Researcher: The target is a G3E family GTPase from Gemmiger formicilis, possibly a single domain of it: MFTSWGHETAHKYSHDELESILTTLDSGEYGAVLRAKGIVDGGDTWYEFDMVPGEHEIRTCGPDVTGKVCVIGSQLKEHEVEELFHA

The starting nanobody, numbered sequentially along its chain, is: QVQLVESGGGLVQAGDSLRLACAASGIKIDVLPMGWFRQAPGKEREYIARISSDGGSTYYADSVKGRYTISRDNAKNTAYLQMNSLKPEDTANYYCAAAMLELGLTRPSDYDYWGQGTQVTVSS

Here is the predicted structure of the unmutated complex.
């Protein structure tokens, strides 16, 4: 059974920070991640990201009111995922 | 394997009611917003309704407002669409969907998981 962790975030993420976060999620360190998706404030621009096992994508996009992130997986270490995203 | 399965469709007469169910398996939906769309032959999928993950907020397209009610039972891992005062123009294949983000949710592209649909036919 997969579960989902989701959070709104005011944190501003650089492209490099998002690359590191998604690579870490893909490692299995925080549970078996099936998918991660989000739209977040990057400071000068906004980013949207999408991640599945073995690959991810980060794109620039238009702004939203607040950042939103969601991780679907099994045996997720939700507190650690929250800290990873600085949420 | 993540799966959404719609049920409850059928042939009814104008003015009748139907209740559709969307049963999820392989994933708990209690943290996912859910939506319903419909598609008549030769037309694009039309947004009908959506419900927030906790059930606290519900939203409806103008074409069904006042006649349809979306709900969810997270303990049964199921979303519902109550359809009252049905009209022939409500005839369509009805789809449920789940999204990862509470963002937009009035367009099919906003949703990440889809059912295969259940047919509702309303005769005059």
């Amino acid at each position: 059974m997969f579960t989902s962790w989701g959070h709104e975030t005011a944190h501003k993420y650089s492209h490099d920070e998002l690359e590191s976060i998604l690579t870490t999620l893909d490692s299995g360190e925080y549970g078996a991640v099936l998918r991660a998706k989000g739209i977040v404030d990057g400071g000068d621009t906004w980013y949207e990201f999408d991640m599945v096992p073995g690959e991810h994508e980060i794109r620039t996009c238009g702004p939203d009111v607040t950042g939103k992130v969601c991780v679907i997986g099994s045996q997720l270490k939700e507190h650690e995922v929250e800290e990873l995203f600085h949420a | 394997q993540v799966q959404l399965v719609e049920s409850g469709g059928g042939l009814v007469q104008a003015g009748d009611s139907l209740r559709l169910a969307c049963a999820a398996s392989g994933i708990k939906i209690d943290v996912l917003p859910m939506g319903w769309f419909r598609q008549a032959p030769g037309k694009e999928r039309e947004y009908i309704a959506r419900i927030s993950s906790d059930g606290g907020s519900t939203y409806y397209a103008d074409s069904v407002k006042g006649r349809y009610t979306i709900s969810r039972d997270n303990a049964k891992n199921t979303a519902y669409l109550q359809m009252n005062s049905l009209k022939p123009e409500d005839t369509a294949n009805y789809y449920c969907a789940a999204a990862m983000l509470e963002l937009g949710l009035t367009r099919p592209s906003d949703y990440d998981y889809w059912g295969q649909g259940t047919q509702v036919t309303v005769s005059s």

Modeller: All structures and binding effects here are computed predictions, not experimental measurements.

Researcher: The first trial is Gly26Trp in CDR1, where the binder's glycine makes a backbone hydrogen bond with the target's Phe2. I only have budget for swaps predicted to improve binding. Does it qualify?

Modeller: It qualifies; predicted binding goes up, and this becomes the current lead. Trp26 keeps the hydrogen bond, which needs no particular side chain. It gains no steady contact, so the contacts leave the improvement unexplained.

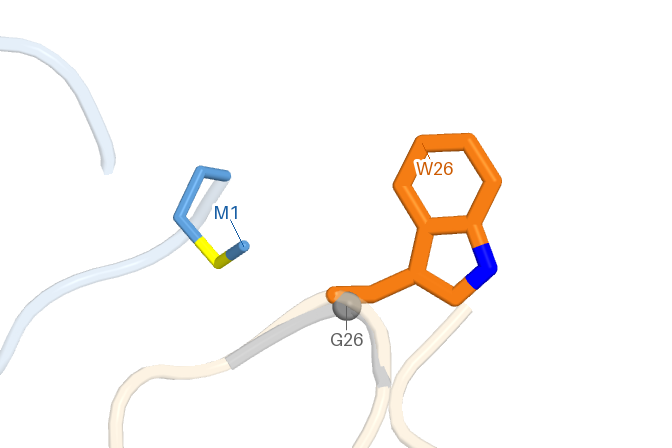
Gly26Trp near the target's Met1, with the old residue gray, the new one orange and the target blue. Here and below, any dashes link polar atoms that lie close in one sampled model; the description keeps to bonds found in a majority of the models.

Researcher: The binder's Leu101, in CDR3, rests against the target's Lys37, Gly38, Lys68 and Val69. Could Leu101Val give a tighter hold?

Modeller: No, the predicted hold is much looser. Val101 still meets both lysines but loses Gly38 and Val69. New contacts elsewhere, including a hydrogen bond from the binder's Lys28 to the target's Ser4, don't compensate. Leucine's length and shape probably fit these strands better.

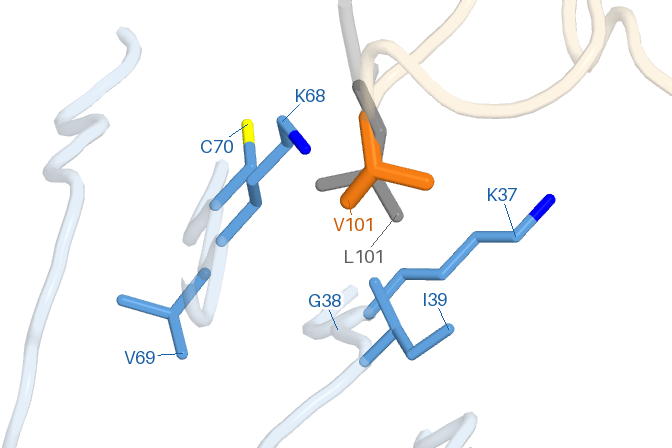
Leu101Val with target residues Lys37 to Ile39 and Lys68 to Cys70.

Researcher: Take Val31Tyr with Leu101Phe. Val31, in CDR1, sits against the target's Ser4, and Leu101 covers that same patch. What is the outcome for complex formation?

Modeller: It is predicted to be strongly disfavoured. Tyr31 only grazes Ser4, while Phe101 keeps leucine's partners and adds the target's Ile39 and Cys70. Wider contact need not mean better fit: either ring may be awkward to accommodate, and the trial cannot separate them.

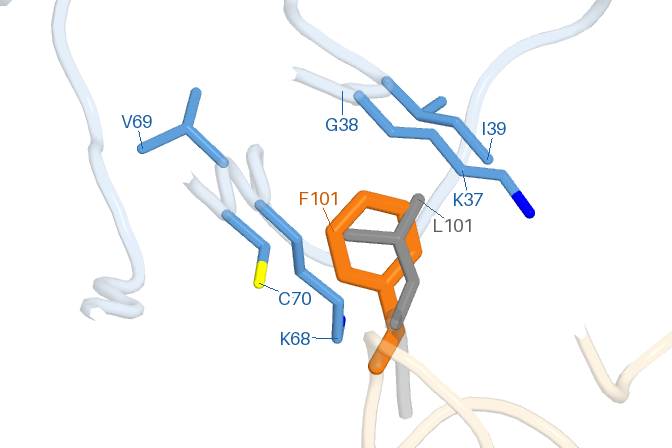
Leu101Phe with target residues Lys37 to Ile39 and Lys68 to Cys70.

Researcher: Met34, in CDR1, has no steady contact with the target. Met34Ile would impair recognition. True?

Modeller: Not true; predicted recognition stays steady, and the lead keeps methionine. Ile34 also stays off the target, so this exchange of hydrophobic side chains probably goes unnoticed at the interface.

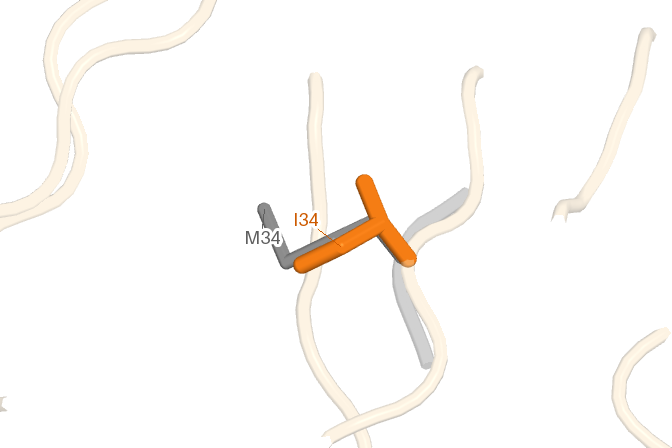
Met34Ile, with no target residue close enough to draw.

Researcher: In CDR1, Lys28 lies against the target's Met1 and Thr3 and shares a backbone hydrogen bond with Phe2. Leu32 brushes the target's Ser4 and Cys70. Does Lys28Arg with Leu32Tyr retain less affinity than the current lead?

Modeller: Yes, far less is predicted. The variant has no reliable placement, so its contacts can't be read. Arginine preserves the charge, but both swaps add bulk, and either might crowd the target.

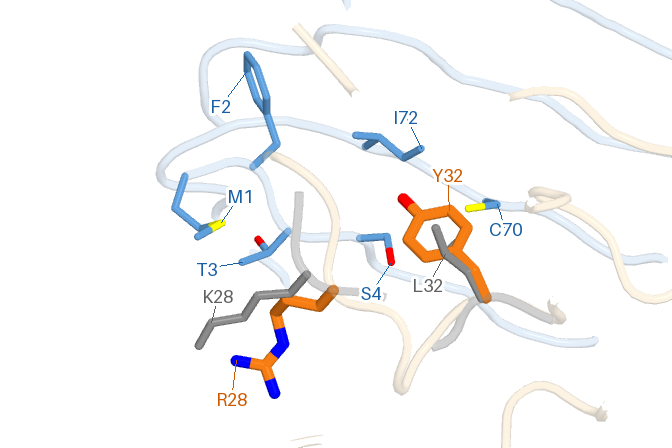
Lys28Arg and Leu32Tyr laid onto the earlier pose, with the target's Met1 to Ser4, Cys70 and Ile72.

Researcher: In CDR3, Met100 nestles against the target's Arg35, Ala36, Lys37, Cys70 and Ile72, and Leu103 against Ile39. Does Met100Gln with Leu103Gln earn a place in my budget?

Modeller: It doesn't; predicted binding drops sharply, and the binding arrangement becomes uncertain. Polar amides are probably poor substitutes where nonpolar side chains cover the target, since burying them costs hydrogen bonds to water. Neither swap can be blamed alone.

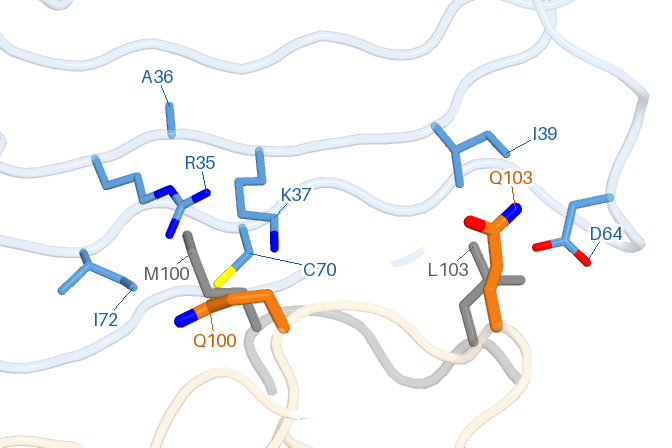
Met100Gln and Leu103Gln with the target's Arg35 to Lys37, Ile39, Cys70 and Ile72.

Researcher: The binder's Asp112, in CDR3, forms salt bridges with the target's Arg35 and Lys37. Could Asp112Asn tighten the hold?

Modeller: No, a far looser hold is predicted. Asn112 hardly reaches either residue, and the binder's Lys28 also slips off the target's Thr3. Asparagine is about the same size as aspartate but neutral, so the negative charge is very likely what matters.

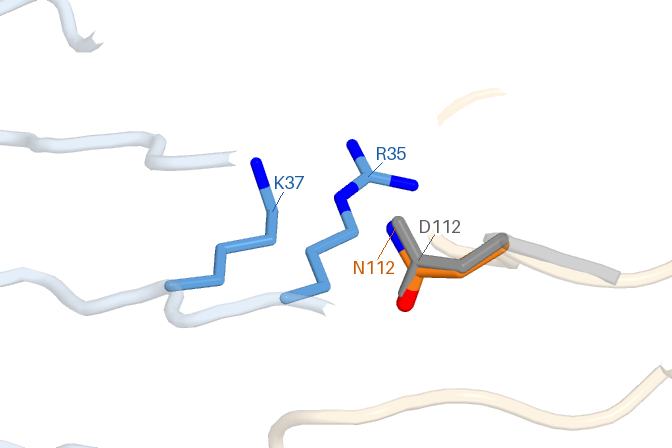
Asp112Asn with the target's Arg35 and Lys37.

Researcher: Ile27, in CDR1, touches the target's Phe2 and Ile72, while Leu101 sits on the patch from Lys37 to Val69. Predict how Ile27Val with Leu101Met affects complex formation.

Modeller: It is predicted to be heavily disfavoured. Val27 loses Ile72, Met101 loses Val69, and the binder's Lys28 loses the target's Thr3. Both replacements are hydrophobic, which suggests that shape matters too, though their shares of the loss are unknown.

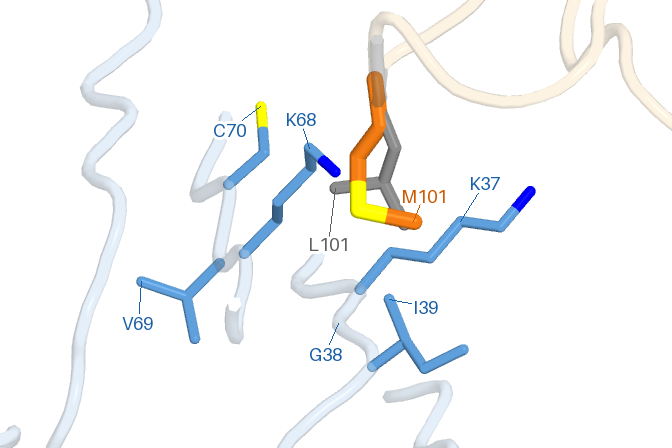
Leu101Met with target residues Lys37 to Ile39 and Lys68 to Cys70.

Researcher: The binder's Val31 contacts the target's Ser4, and Gly56, in CDR2, has no steady partner. Val31His with Gly56Ser would impair recognition. True?

Modeller: Not true; recognition is predicted to improve, and both swaps join the current lead. His31 only skims Ser4, and Ser56 stays off the target. The contacts explain neither the gain nor which swap supplies it.

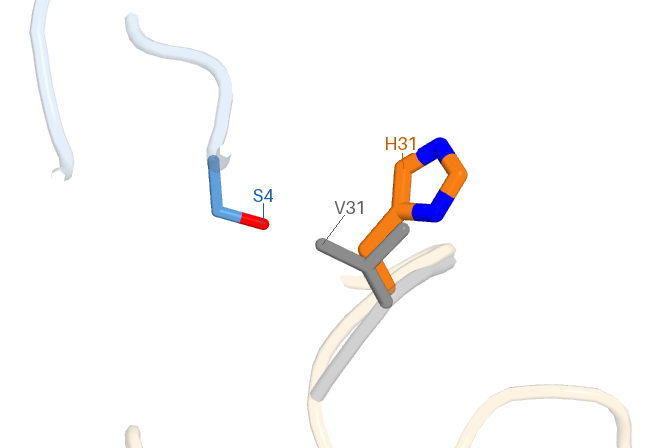
Val31His with the target's Ser4.

Researcher: In CDR3, Glu102 grazes the target's Lys68 and Arg107 makes no lasting contact. Does Glu102Asn with Arg107Tyr retain less affinity than the current lead?

Modeller: No, predicted affinity is about the same, so neither is adopted. Asn102 still grazes Lys68, and Tyr107 finds no partner. These charges seem to contribute little, although opposing effects could cancel.

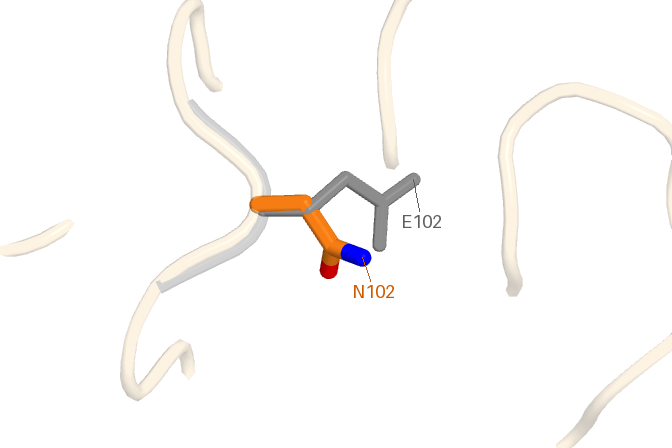
Glu102Asn, with no target residue near enough to show.

Researcher: The binder's Ile27 leans on the target's Phe2 and Ile72, and Leu32 just reaches Ser4. Does Ile27Met with Leu32Tyr qualify as an improvement?

Modeller: It doesn't; predicted binding falls steeply. The binder sits differently, with Met27 brushing the target's Glu8, and Tyr32 hydrogen bonding to Glu8 and lying against it and Lys68. The new bond apparently cannot make up for the original arrangement. Tyr32 has now appeared in different failing pairs, which casts suspicion on it.

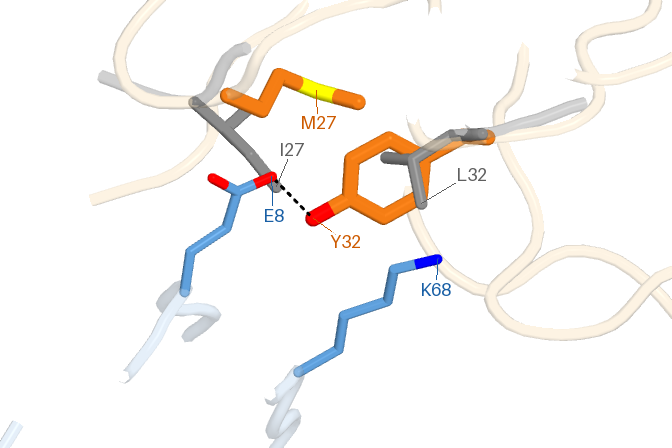
Leu32Tyr and Ile27Met, with the binders superimposed, beside the target's Glu8 and Lys68.

Researcher: Could Glu102Asn alone, replacing the binder's glutamate that grazes the target's Lys68, give a tighter hold?

Modeller: No, the modelled hold stays similar, and the current lead stands. Asn102 makes the same glancing contact. Unlike Asp112, this acid has no salt bridge to lose, which probably makes its charge dispensable.

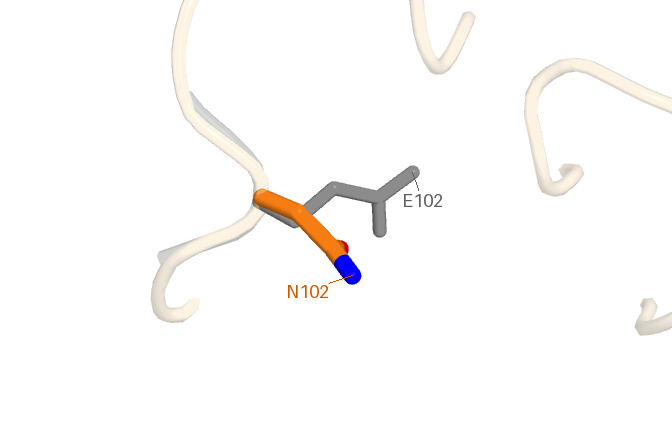
Glu102Asn, with no target residue within drawing range.

Researcher: The binder's Met34 still has no steady target contact. What does Met34Ile do to complex formation now that the lead carries His31 and Ser56?

Modeller: It is predicted to leave it essentially unaffected, and methionine stays. Ile34 again makes no stable contact, so either side chain appears adequate in both backgrounds.

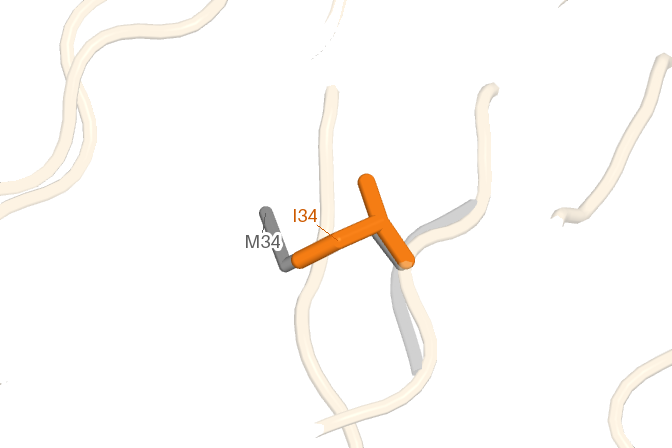
Met34Ile, with no target residue nearby to show.

Researcher: The binder's Ile27 meets the target's Phe2 and Ile72, and Leu101 meets Lys37, Gly38, Lys68 and Val69. Ile27Leu with Leu101Thr would impair recognition. True?

Modeller: True, predicted recognition is severely impaired. Leu27 keeps both partners, whereas Thr101 makes only faint contact with the target's Lys37, Lys68 and Cys70. Short, polar threonine is the likelier cause, consistent with valine's result, but it isn't isolated here.

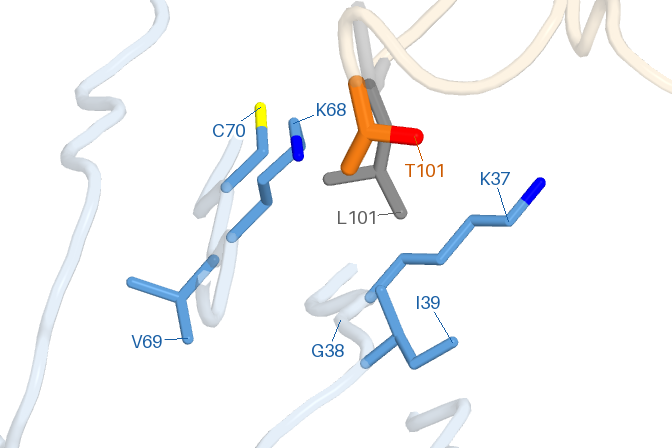
Leu101Thr with target residues Lys37 to Ile39 and Lys68 to Cys70.

Researcher: The binder's His31 and Leu32 each lightly touch the target's Ser4. Does His31Leu with Leu32Tyr retain less affinity than the current lead?

Modeller: Yes, much less is predicted, and no trustworthy binding arrangement emerges. Losing histidine may contribute, but every variant with Tyr32 has lost the original placement. Its ring may be too large for this position.

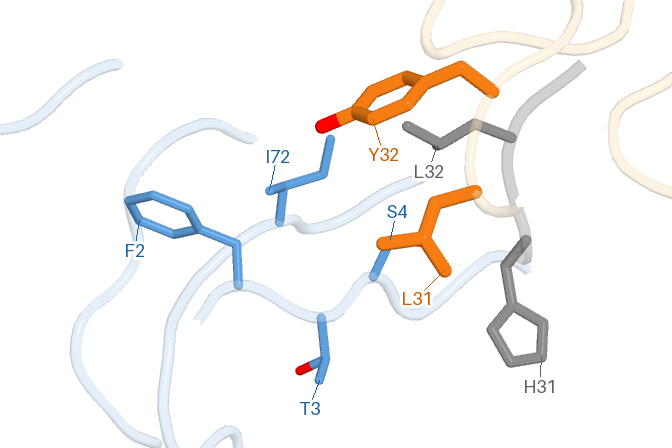
Leu32Tyr and His31Leu with the target's Phe2, Thr3, Ser4 and Ile72.

Researcher: Now take Ile27Met alone, at the binder position touching the target's Phe2 and Ile72. Is it worth my budget?

Modeller: It isn't; predicted binding is flat, and isoleucine stays. Met27 reaches both partners, so a flexible hydrophobic chain seems to serve equally well. That points further to Tyr32 as the problem when these swaps come together.

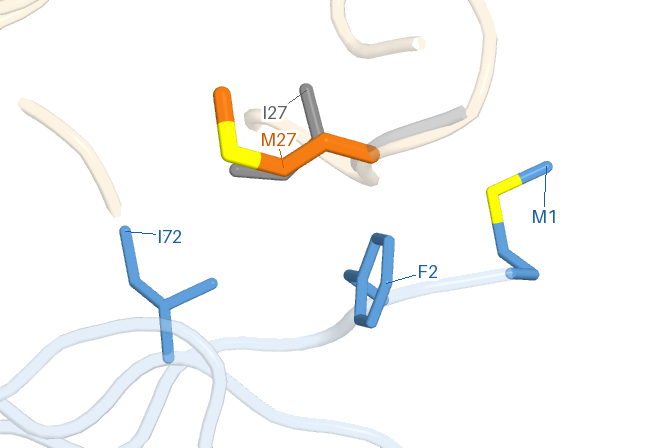
Ile27Met with the target's Met1, Phe2 and Ile72.

Researcher: Thr106, in CDR3, has no steady target contact. Could Thr106Leu strengthen the hold?

Modeller: No, the predicted hold is similar, so the swap is left out. Leu106 finds no partner, and the binder's framework residue Val2 loses contact with the target's Phe2 at no evident cost. Added hydrophobicity probably offers little without a surface to cover.

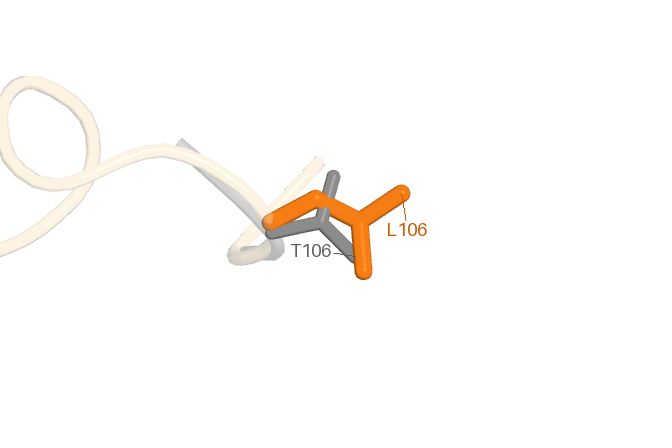
Thr106Leu, with no target residue close enough to draw.

Researcher: In CDR3, Glu102 brushes the target's Lys68 and Tyr113 rests on Ile72. What do you predict for complex formation with Glu102Gln and Tyr113Arg?

Modeller: It is predicted to be disfavoured. Gln102 keeps the light contact, but Arg113 has no steady partner. Since position 102 tolerates another neutral amide, arginine is the likelier cause: it gives up aromatic packing on Ile72 and brings positive charge near the target's Arg35.

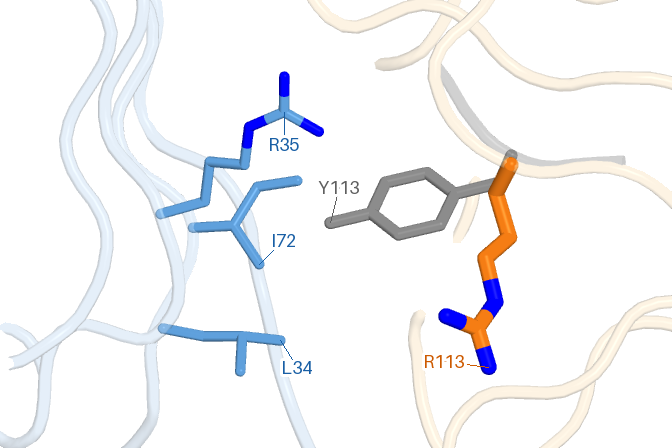
Tyr113Arg with the target's Leu34, Arg35 and Ile72.

Researcher: The binder's Glu102 skims the target's Lys68, and Gly104, also in CDR3, has no stable contact. Glu102Asn with Gly104Asn would impair recognition. True?

Modeller: Not true; predicted recognition improves, and both swaps enter the current lead. Asn102 still skims Lys68, Asn104 stays off the target, and the binder's Leu103 loses the target's Ile39. Glu102Asn alone is neutral, so Asn104 seems responsible, by itself or with Asn102. The contacts don't explain why; a change in loop shape is possible.

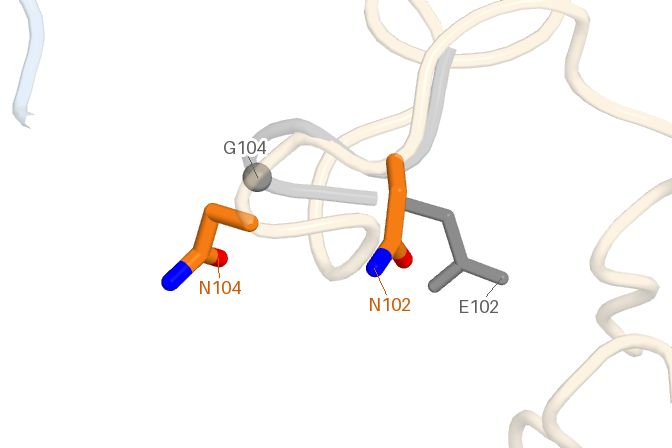
Glu102Asn and Gly104Asn, with no target residue near enough to show.

Researcher: Which design is best overall?

Modeller: That one, carrying Gly26Trp, Val31His, Gly56Ser, Glu102Asn and Gly104Asn. It is predicted to bind far better than the start, with a confidently modelled interface. Its sequence is: QVQLVESGGGLVQAGDSLRLACAASWIKIDHLPMGWFRQAPGKEREYIARISSDGSSTYYADSVKGRYTISRDNAKNTAYLQMNSLKPEDTANYYCAAAMLNLNLTRPSDYDYWGQGTQVTVSS

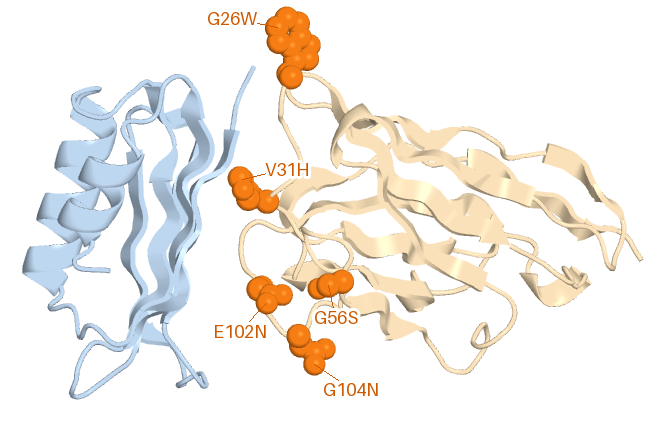
The whole final complex, with the target pale blue, the binder pale orange and side chains that differ from the start as orange spheres.

Researcher: What does this target want from a binder?

Modeller: The predictions favor a CDR1 backbone that hydrogen bonds to the target's Phe2 through positions 26 and 28, with tryptophan preferred over glycine at 26. Position 27 suits a hydrophobic chain spanning Phe2 and Ile72, either isoleucine or methionine.

In CDR3, they favor leucine at 101 against the target's Lys37, Gly38, Lys68 and Val69, and a negative charge at 112 for Arg35 and Lys37. Those have the clearest support. Paired swaps also argue for keeping nonpolar Met100 on the patch around Ala36, Cys70 and Ile72, and aromatic Tyr113 on Ile72.

They discourage shortening 101, neutralizing 112 and, less certainly, tyrosine at 32, arginine at 113 or glutamine at both 100 and 103. The predicted gains come from keeping the central contacts while varying positions whose side chains have little or no contact with the target.